Editing a minibinder against a restriction endonuclease subunit

The starting design is a 72-residue helical minibinder that rests its second and third helices on a helical face of restriction endonuclease subunit S from Pleurocapsales. The target sequence may be just one domain of that protein.

Target: MSSTPPEINALIKRFNNELDWIEGKATEGLEFIRIVLERFPENPTLVRLFAFLNNAIFFVNLQRSRLQIIVNEIDVIDMASYEEFKEMAEKLDRQLDLILEAKSIFSGIIECLKKLK

Starting design: MARDLSPAERRRVTREIDRELDRILARPEDYSYDEAIEILADAADVLATPFASRRLLRKMKRIFAIAQRRAA

This is the structural model for those sequences.
């Protein structure tokens, strides 16, 4: 039985939504850059941007794994001290801030790629 | 790739990248758009590791913004 506080559940939901958004956009960017690379197959900047978008996918997978570890710890703690739940919420919040900073960069790269048409 | 390196090697690479970002931010006129993108791509390898930080990402964002303004 989980006794997860609503604040933590909201953070988990937000966390997943942001990761899903990043993955979707990176996937779109990868599809787009493959088209551009057909025209400029050895352009070193385009090749590096392709690598960058693949790193966005790896980033998402890493953050999902870290989230699952935190969720599993919360489920095991059950009725643990308020301090432990507070520490978990702070950990989630810091990770969410990291994700939001990364999202800003990934969004900017994808918009730049769209202008290369 | 940064994912394949030992933790000590990953820390060293992250510090090297962080220093290079600082060099670009200190004298952005010394770097072309393509050079900035190259460094940002190298920094993105850190995102796939536990050593990614908000500070590093903010530097990347600033560099990207400068590069976009110069290309416009």
């Amino acid at each position: 039985m989980s006794s997860t506080p609503p604040e933590i559940n909201a953070l988990i939901k937000r966390f997943n939504n942001e990761l899903d958004w990043i993955e979707g956009k990176a996937t779109e960017g990868l599809e787009f850059i493959r088209i551009v690379l057909e025209r400029f197959p050895e352009n070193p900047t385009l090749v590096r941007l392709f690598a960058f978008l693949n790193n966005a996918i790896f980033f998402v997978n890493l953050q999902r794994s870290r989230l699952q570890i935190i969720v599993n710890e919360i489920d095991v703690i059950d009725m643990a001290s308020y301090e432990e739940f507070k520490e978990m919420a702070e950990k989630l919040d810091r990770q969410l801030d990291l994700i939001l900073e990364a999202k800003s960069i990934f969004s900017g790269i994808i918009e730049c790629l769209k202008k290369l048409k | 790739m940064a994912r394949d390196l030992s933790p000590a090697e990953r820390r060293r690479v992250t510090r090297e990248i962080d220093r290079e970002l600082d060099r670009i931010l200190a004298r952005p006129e010394d770097y072309s758009y393509d050079e900035a993108i190259e460094i940002l791509a190298d920094a993105a390898d850190v995102l796939a590791t536990p050593f990614a930080s908000r500070r590093l990402l903010r530097k990347m964002k600033r560099i990207f913004a400068i590069a976009q303004r110069r290309a416009a």

From the binder's second helix, I37, A44 and L47 cover the target's L49, F52, F59 and F106, while E38 and D42 form salt bridges with its R48. The third helix lays L57, M60 and F64 along the target from L98 to C112 and pairs basic side chains with its D97 and E101.

All structures and binding changes here come from a computational model judging predicted interfaces, and none is measured. Each trial edits the parent sequence, the best-ranked binder so far, and is compared with it.

1. What does D45E do where the binder's aspartate hydrogen-bonds to the target's N55? The edit is predicted to be helpful and enters the parent sequence. Glutamate keeps the negative charge on a longer side chain, but only grazes N55, so the contacts do not explain the gain.

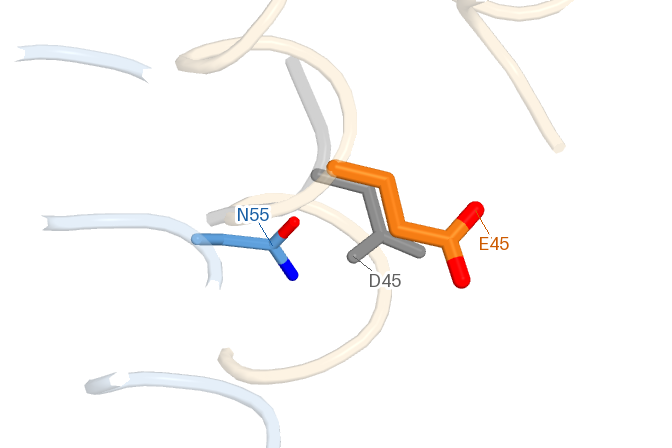
The binder's D45E beside the target's N55, with the old side chain gray, the new one orange and target residues blue. Dashes in these pictures mark polar contacts in a single prediction; the discussion ignores those that don't recur across predictions.

2. How does Y33F+D34E fare, when the binder's Y33 brushes the target's C112 and its D34 hydrogen-bonds to the target's T45? The pair ranks higher, and both edits are carried forward. F33 and E34 touch the same partners only lightly. Dropping the tyrosine hydroxyl may suit the nonpolar surroundings of C112, but neither edit can be credited alone.

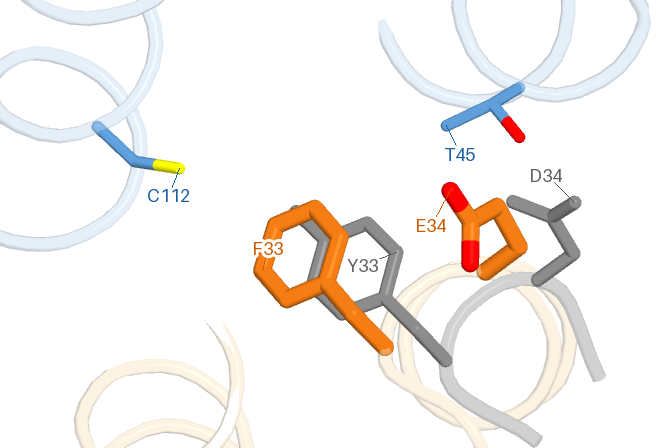
Y33F+D34E with the target's T45 and C112.

3. What comes of A41T+R58K, where the alanine lies against the target's R48 and the arginine forms a salt bridge with its E101? The combination is computed to be unfavorable and is dropped. T41 still meets R48, and the binder's E38 gains a salt bridge there, while K58 touches E101 without bridging to it. Either the branched threonine or the shorter basic side chain could be responsible.

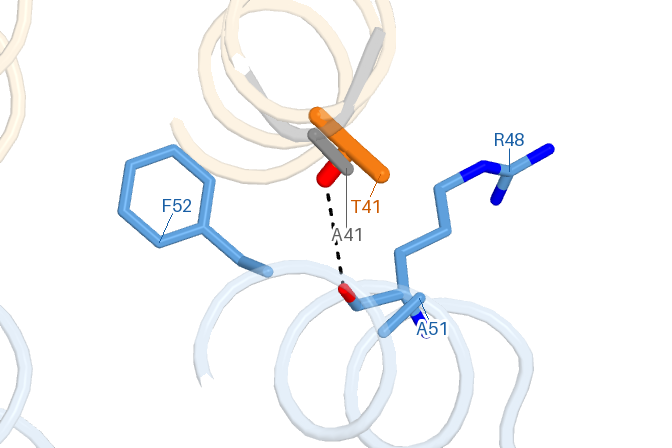
A41T among the target's R48, A51 and F52.

4. What happens with I37W, at an isoleucine nestled against the target's T45 and L49? The variant ranks lower, so I37 stays. Tryptophan keeps L49 but loses T45. Elsewhere, the binder's P50 gains a backbone hydrogen bond to the target's R66, and its D42 loses the salt bridge to R48. The broad ring probably fits this spot less well and shifts the helix.

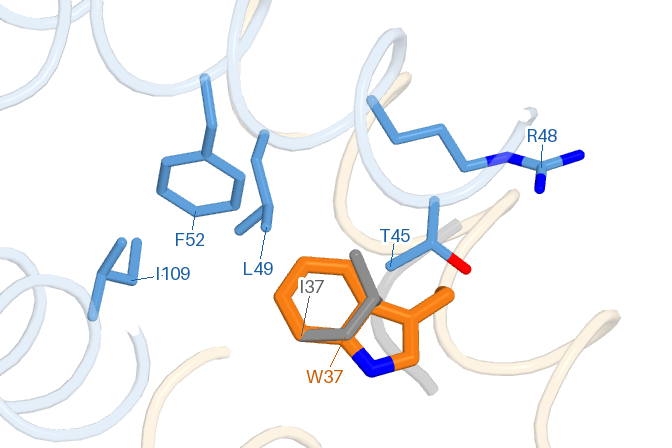
I37W near the target's T45, R48, L49, F52 and I109.

5. What is the effect of R58K+M60T, given that R58 pairs with the target's E101 and M60 skims its F52 and I105? These edits are predicted to be harmful and are not kept. The binder settles into a different pose, in which neither new residue holds a steady contact. One or both original side chains may help set its position.

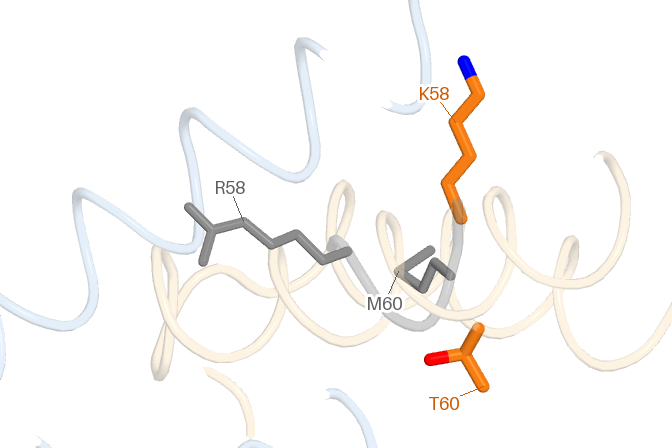
R58K+M60T, with the old binder laid onto the new pose and no target residue close enough to be drawn.

6. How does T49L+M60V turn out, with T49 just reaching the target's L62 and M60 lightly touching its F52 and I105? It ranks far lower and is discarded. The model cannot place this binder reliably, so there are no new contacts to read. Valine is shorter than methionine and less suited to a helix, though the leucine could also be at fault.

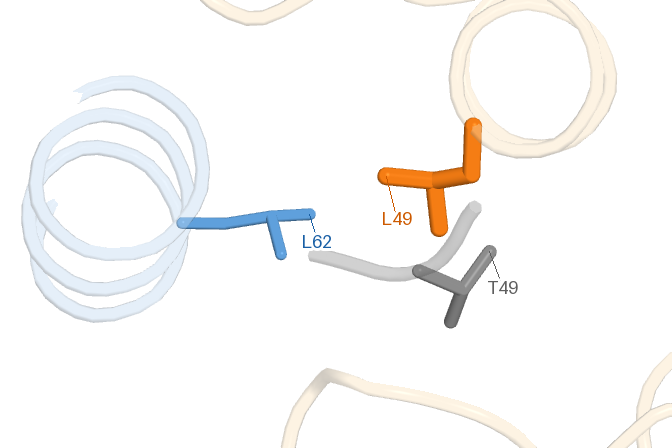
T49L near the target's L62, with the variant laid onto the earlier design's pose.

7. What follows from P50G+L57I, where the loop proline grazes the target's L62 and R66, and the leucine sits against its L98, E101, A102 and I105? The pair is computed to be favorable and joins the parent sequence. G50 makes a backbone hydrogen bond to R66, and I57 keeps its neighbors except I105. The binder's F64 now reaches I105, and its A48 rests on the target's N55. A more flexible loop may let the helices settle, but the edits are not tested separately.

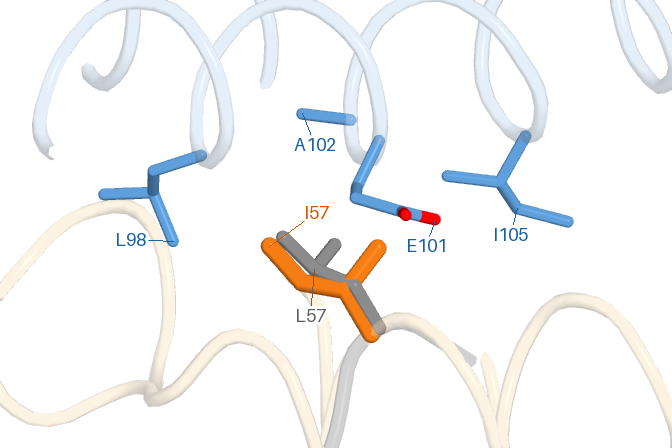
L57I against the target's L98, E101, A102 and I105.

8. What does A41V do alone, at the alanine facing the target's R48? It is predicted to be very harmful, and alanine remains. Valine adds contact with the target's F52, and the binder's A48 meets its F58. However, the binder's I37, R54 and K61 lose touch with the target's T45, L98 and S104, respectively. Branching this close to the backbone may wedge the helices apart, which would also fit the threonine result in trial 3.

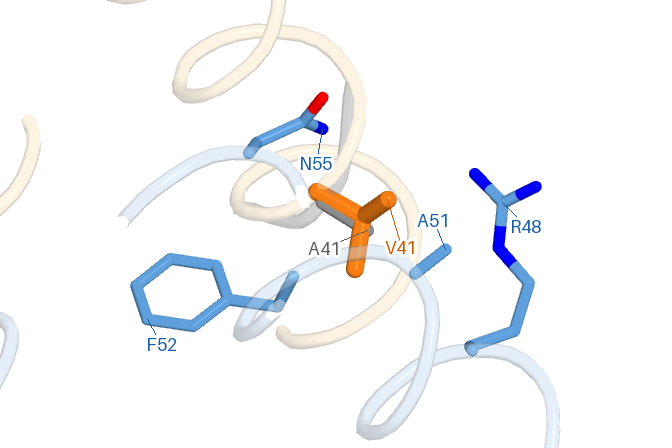
A41V among the target's R48, A51, F52 and N55.

9. Where does E38A+A52I rank, when E38 makes only slight contact with the target's R48 and the loop residue A52 with its L98? It ranks much lower and is set aside. A38 rests on R48, I52 lies against the target's F59 and L98, and the binder's R54 gains a salt bridge to E101. Meanwhile the binder's I37, R54 and I57 come away from the target's T45, D97 and A102. Removing an acid near R48 or crowding the loop could each explain the drop.

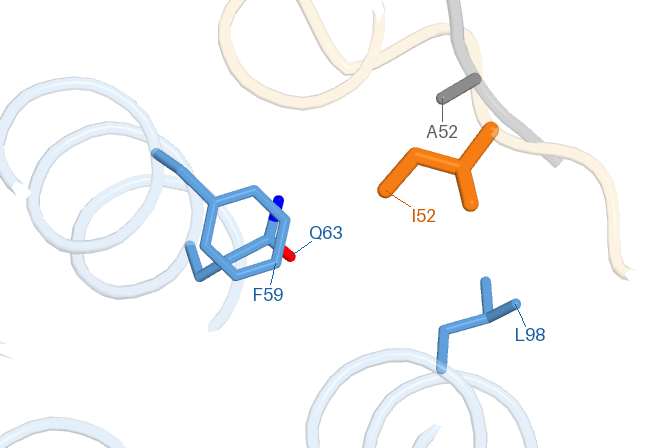
A52I beside the target's F59, Q63 and L98.

10. What about E45W+M60Q, with the glutamate at the edge of the target's N55 and the methionine resting on its I105? The pair is computed to be strongly unfavorable, leaving the parent sequence unchanged. No dependable pose emerges. One edit trades a charge for a large ring and the other puts a polar amide on a hydrophobic surface, so either may be the cause.

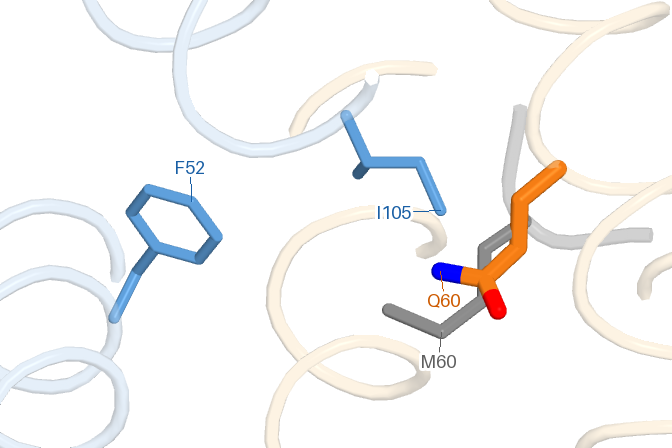
M60Q near the target's F52 and I105.

11. How does the binder respond to R54N+M60Y, where R54 lies along the target's D97 and L98, forming a salt bridge with D97, and M60 meets its I105? The variant ranks far lower and is not retained. Its placement on the target is uncertain. Asparagine lacks arginine's reach and charge, and tyrosine is wider and stiffer than methionine, but their effects cannot be separated.

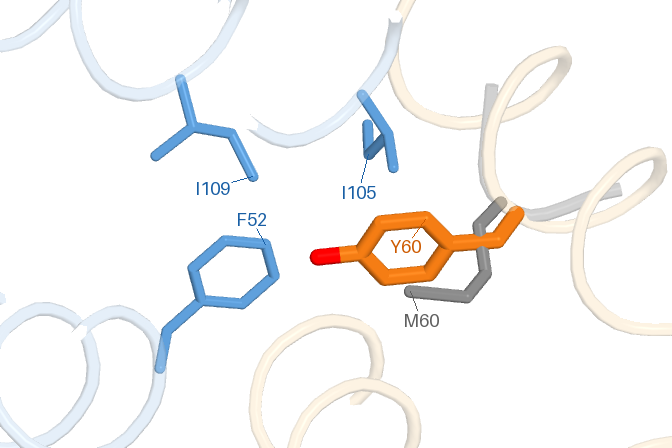
M60Y near the target's F52, I105 and I109, with the variant laid onto the earlier design's pose.

12. What does F64V change, at a ring spanning the target's I105, G108, I109 and C112? The edit is predicted to be very helpful and is carried forward. Valine gives up C112 but keeps the rest. The binder's I37 now reaches the target's R48 and I109, and its E38 forms a salt bridge with R48. The gain comes although I57 leaves the target's A102 and the binder's R54 and R58 lose their bridges to D97 and E101. A smaller side chain over G108 probably lets the binder seat more closely at this end.

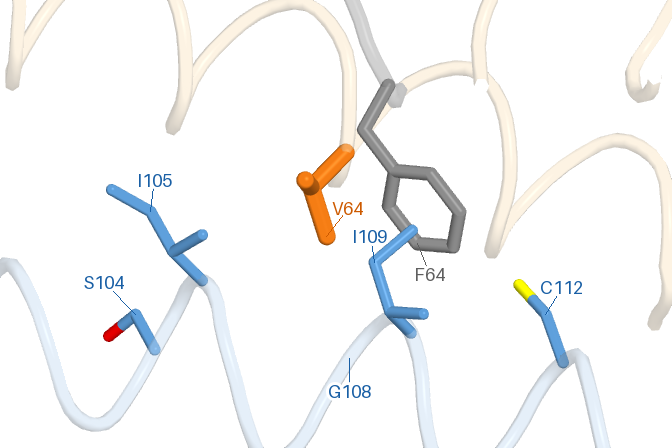
F64V against the target's S104, I105, G108, I109 and C112.

13. What does M60F do by itself, where methionine leans on the target's I105? It is computed to be highly unfavorable, so M60 stays. The model again finds no trustworthy pose. Phenylalanine is hydrophobic too, which suggests that shape matters here. A need for a slim, flexible, nonpolar chain would also fit the threonine, valine, glutamine and tyrosine variants, although each of those carries a second edit.

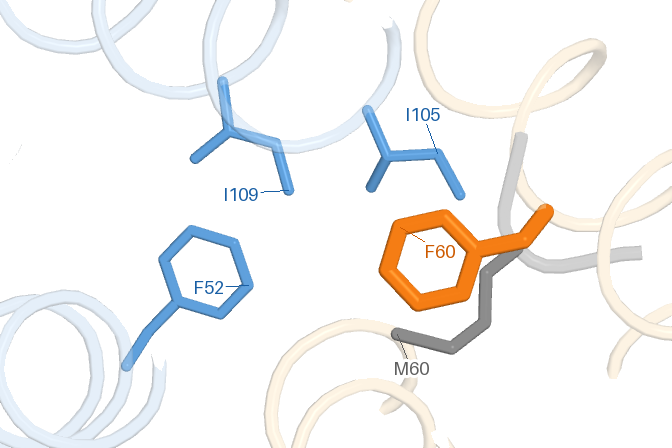
M60F near the target's F52, I105 and I109.

14. What results from K61R, at a lysine lying across the target's S104 and I105? The swap is predicted to be harmless but brings no clear gain, and the parent sequence keeps lysine. Arginine touches the same residues, presumably because both side chains offer a long nonpolar stem with a positive tip.

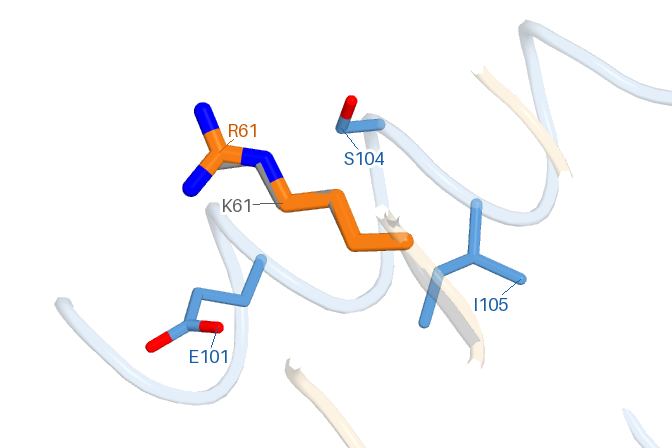
K61R beside the target's E101, S104 and I105.

15. How does E45Q fare, when the glutamate only brushes the target's N55? It ranks far lower, and E45 is retained. Glutamine brushes N55 as well, but the binder's I37 and E38 lose their contact and salt bridge with the target's R48, and its L40 leaves the target's F52. A new bridge from the binder's R54 to E101 does not compensate. Since glutamine and glutamate are similar in size, charge is the likely difference, though the local contact does not show why it matters.

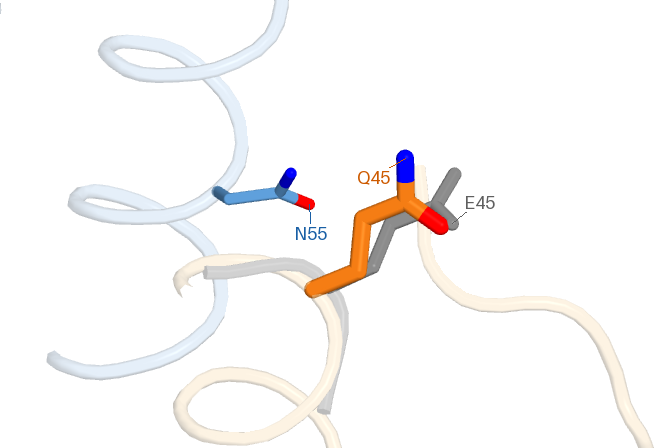
E45Q beside the target's N55.

16. What comes of A41Y+A71Y, with A41 against the target's R48 and A71 just touching its C112 and K115? The combination is predicted to be harmful and is left behind. Y41 meets the target's R48 and F52, while Y71 rests on its L116 and makes a backbone hydrogen bond to K115. The binder's E38 and L40 also gain contacts, but its E34 loses the target's T45 and its I37 loses R48 and L49. Bulk at position 41 may again displace the helix, although the share due to Y71 is unknown.

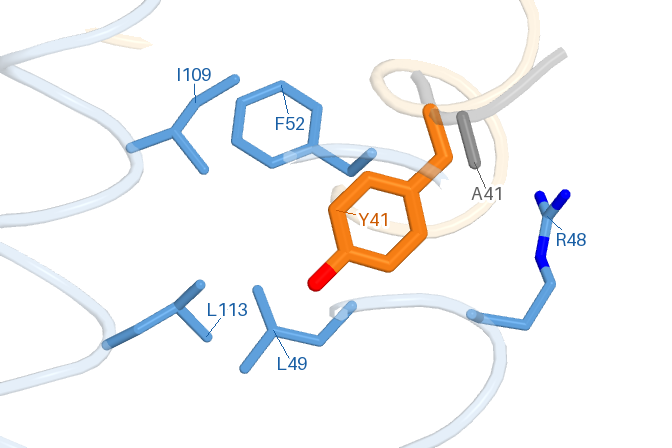
A41Y among the target's R48, L49, F52, I109 and L113.

17. What does A72G do at the binder's last residue, which grazes the target's K115? The variant ranks about level with the parent sequence, which keeps its alanine. Glycine makes the same faint contact, so a methyl group at this chain end probably contributes little.

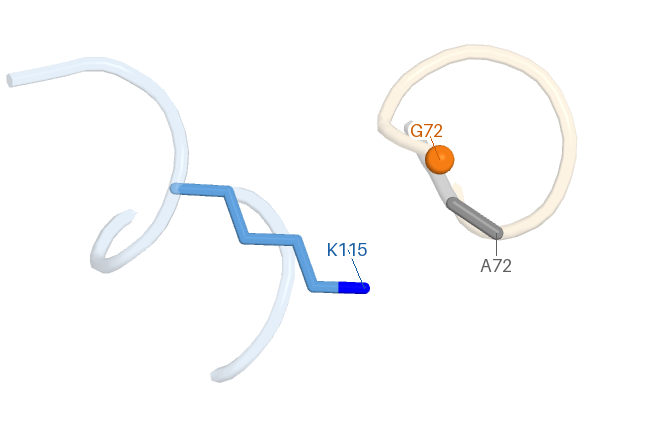
A72G beside the target's K115.

The best design overall is the one from trial 12, carrying Y33F+D34E+D45E+P50G+L57I+F64V. It ranks far higher than the starting design, and its interface is predicted with confidence.

Final design: MARDLSPAERRRVTREIDRELDRILARPEDYSFEEAIEILADAAEVLATGFASRRLIRKMKRIVAIAQRRAA

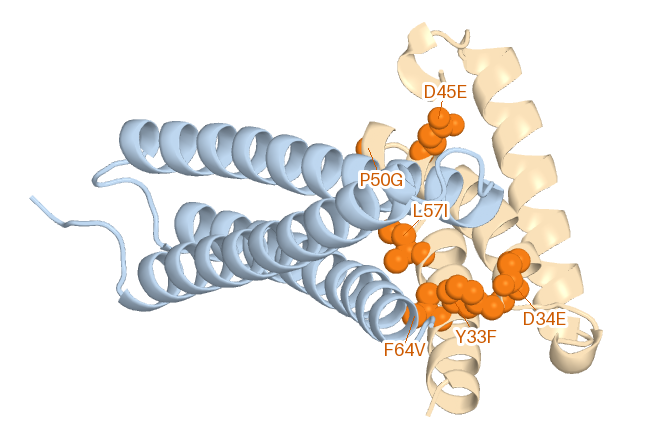
The whole final complex, with the target pale blue, the binder pale orange and side chains that differ from the start as orange spheres.

The predictions favor a closely fitted hydrophobic center on this target. The binder's I37 spans the target's T45, R48, L49 and I109, its L40 and A44 cover F52, and its L47 covers F59 and F106. On the other helix, the binder's I57, M60 and V64 follow the target from L98 through I105 to I109. The clearest preferences are for a small alanine at binder position 41, flexible methionine at 60 and compact valine at 64.

Around that center, the predictions favor glutamate at binder position 45, and the best design holds the target's R48 with its acidic E38 and D42. Lysine and arginine serve about equally at 61. F33, E34, G50 and I57 are supported only as members of pairs, and the starting salt bridges to the target's D97 and E101 appear dispensable.

The changes to avoid, by these predictions, are aromatic rings at binder positions 37, 60 and 64, larger side chains at 41 and loss of the charge at 45. Added bulk that makes a new local contact tends to rank lower when it pulls the binder's I37 from its place on the target.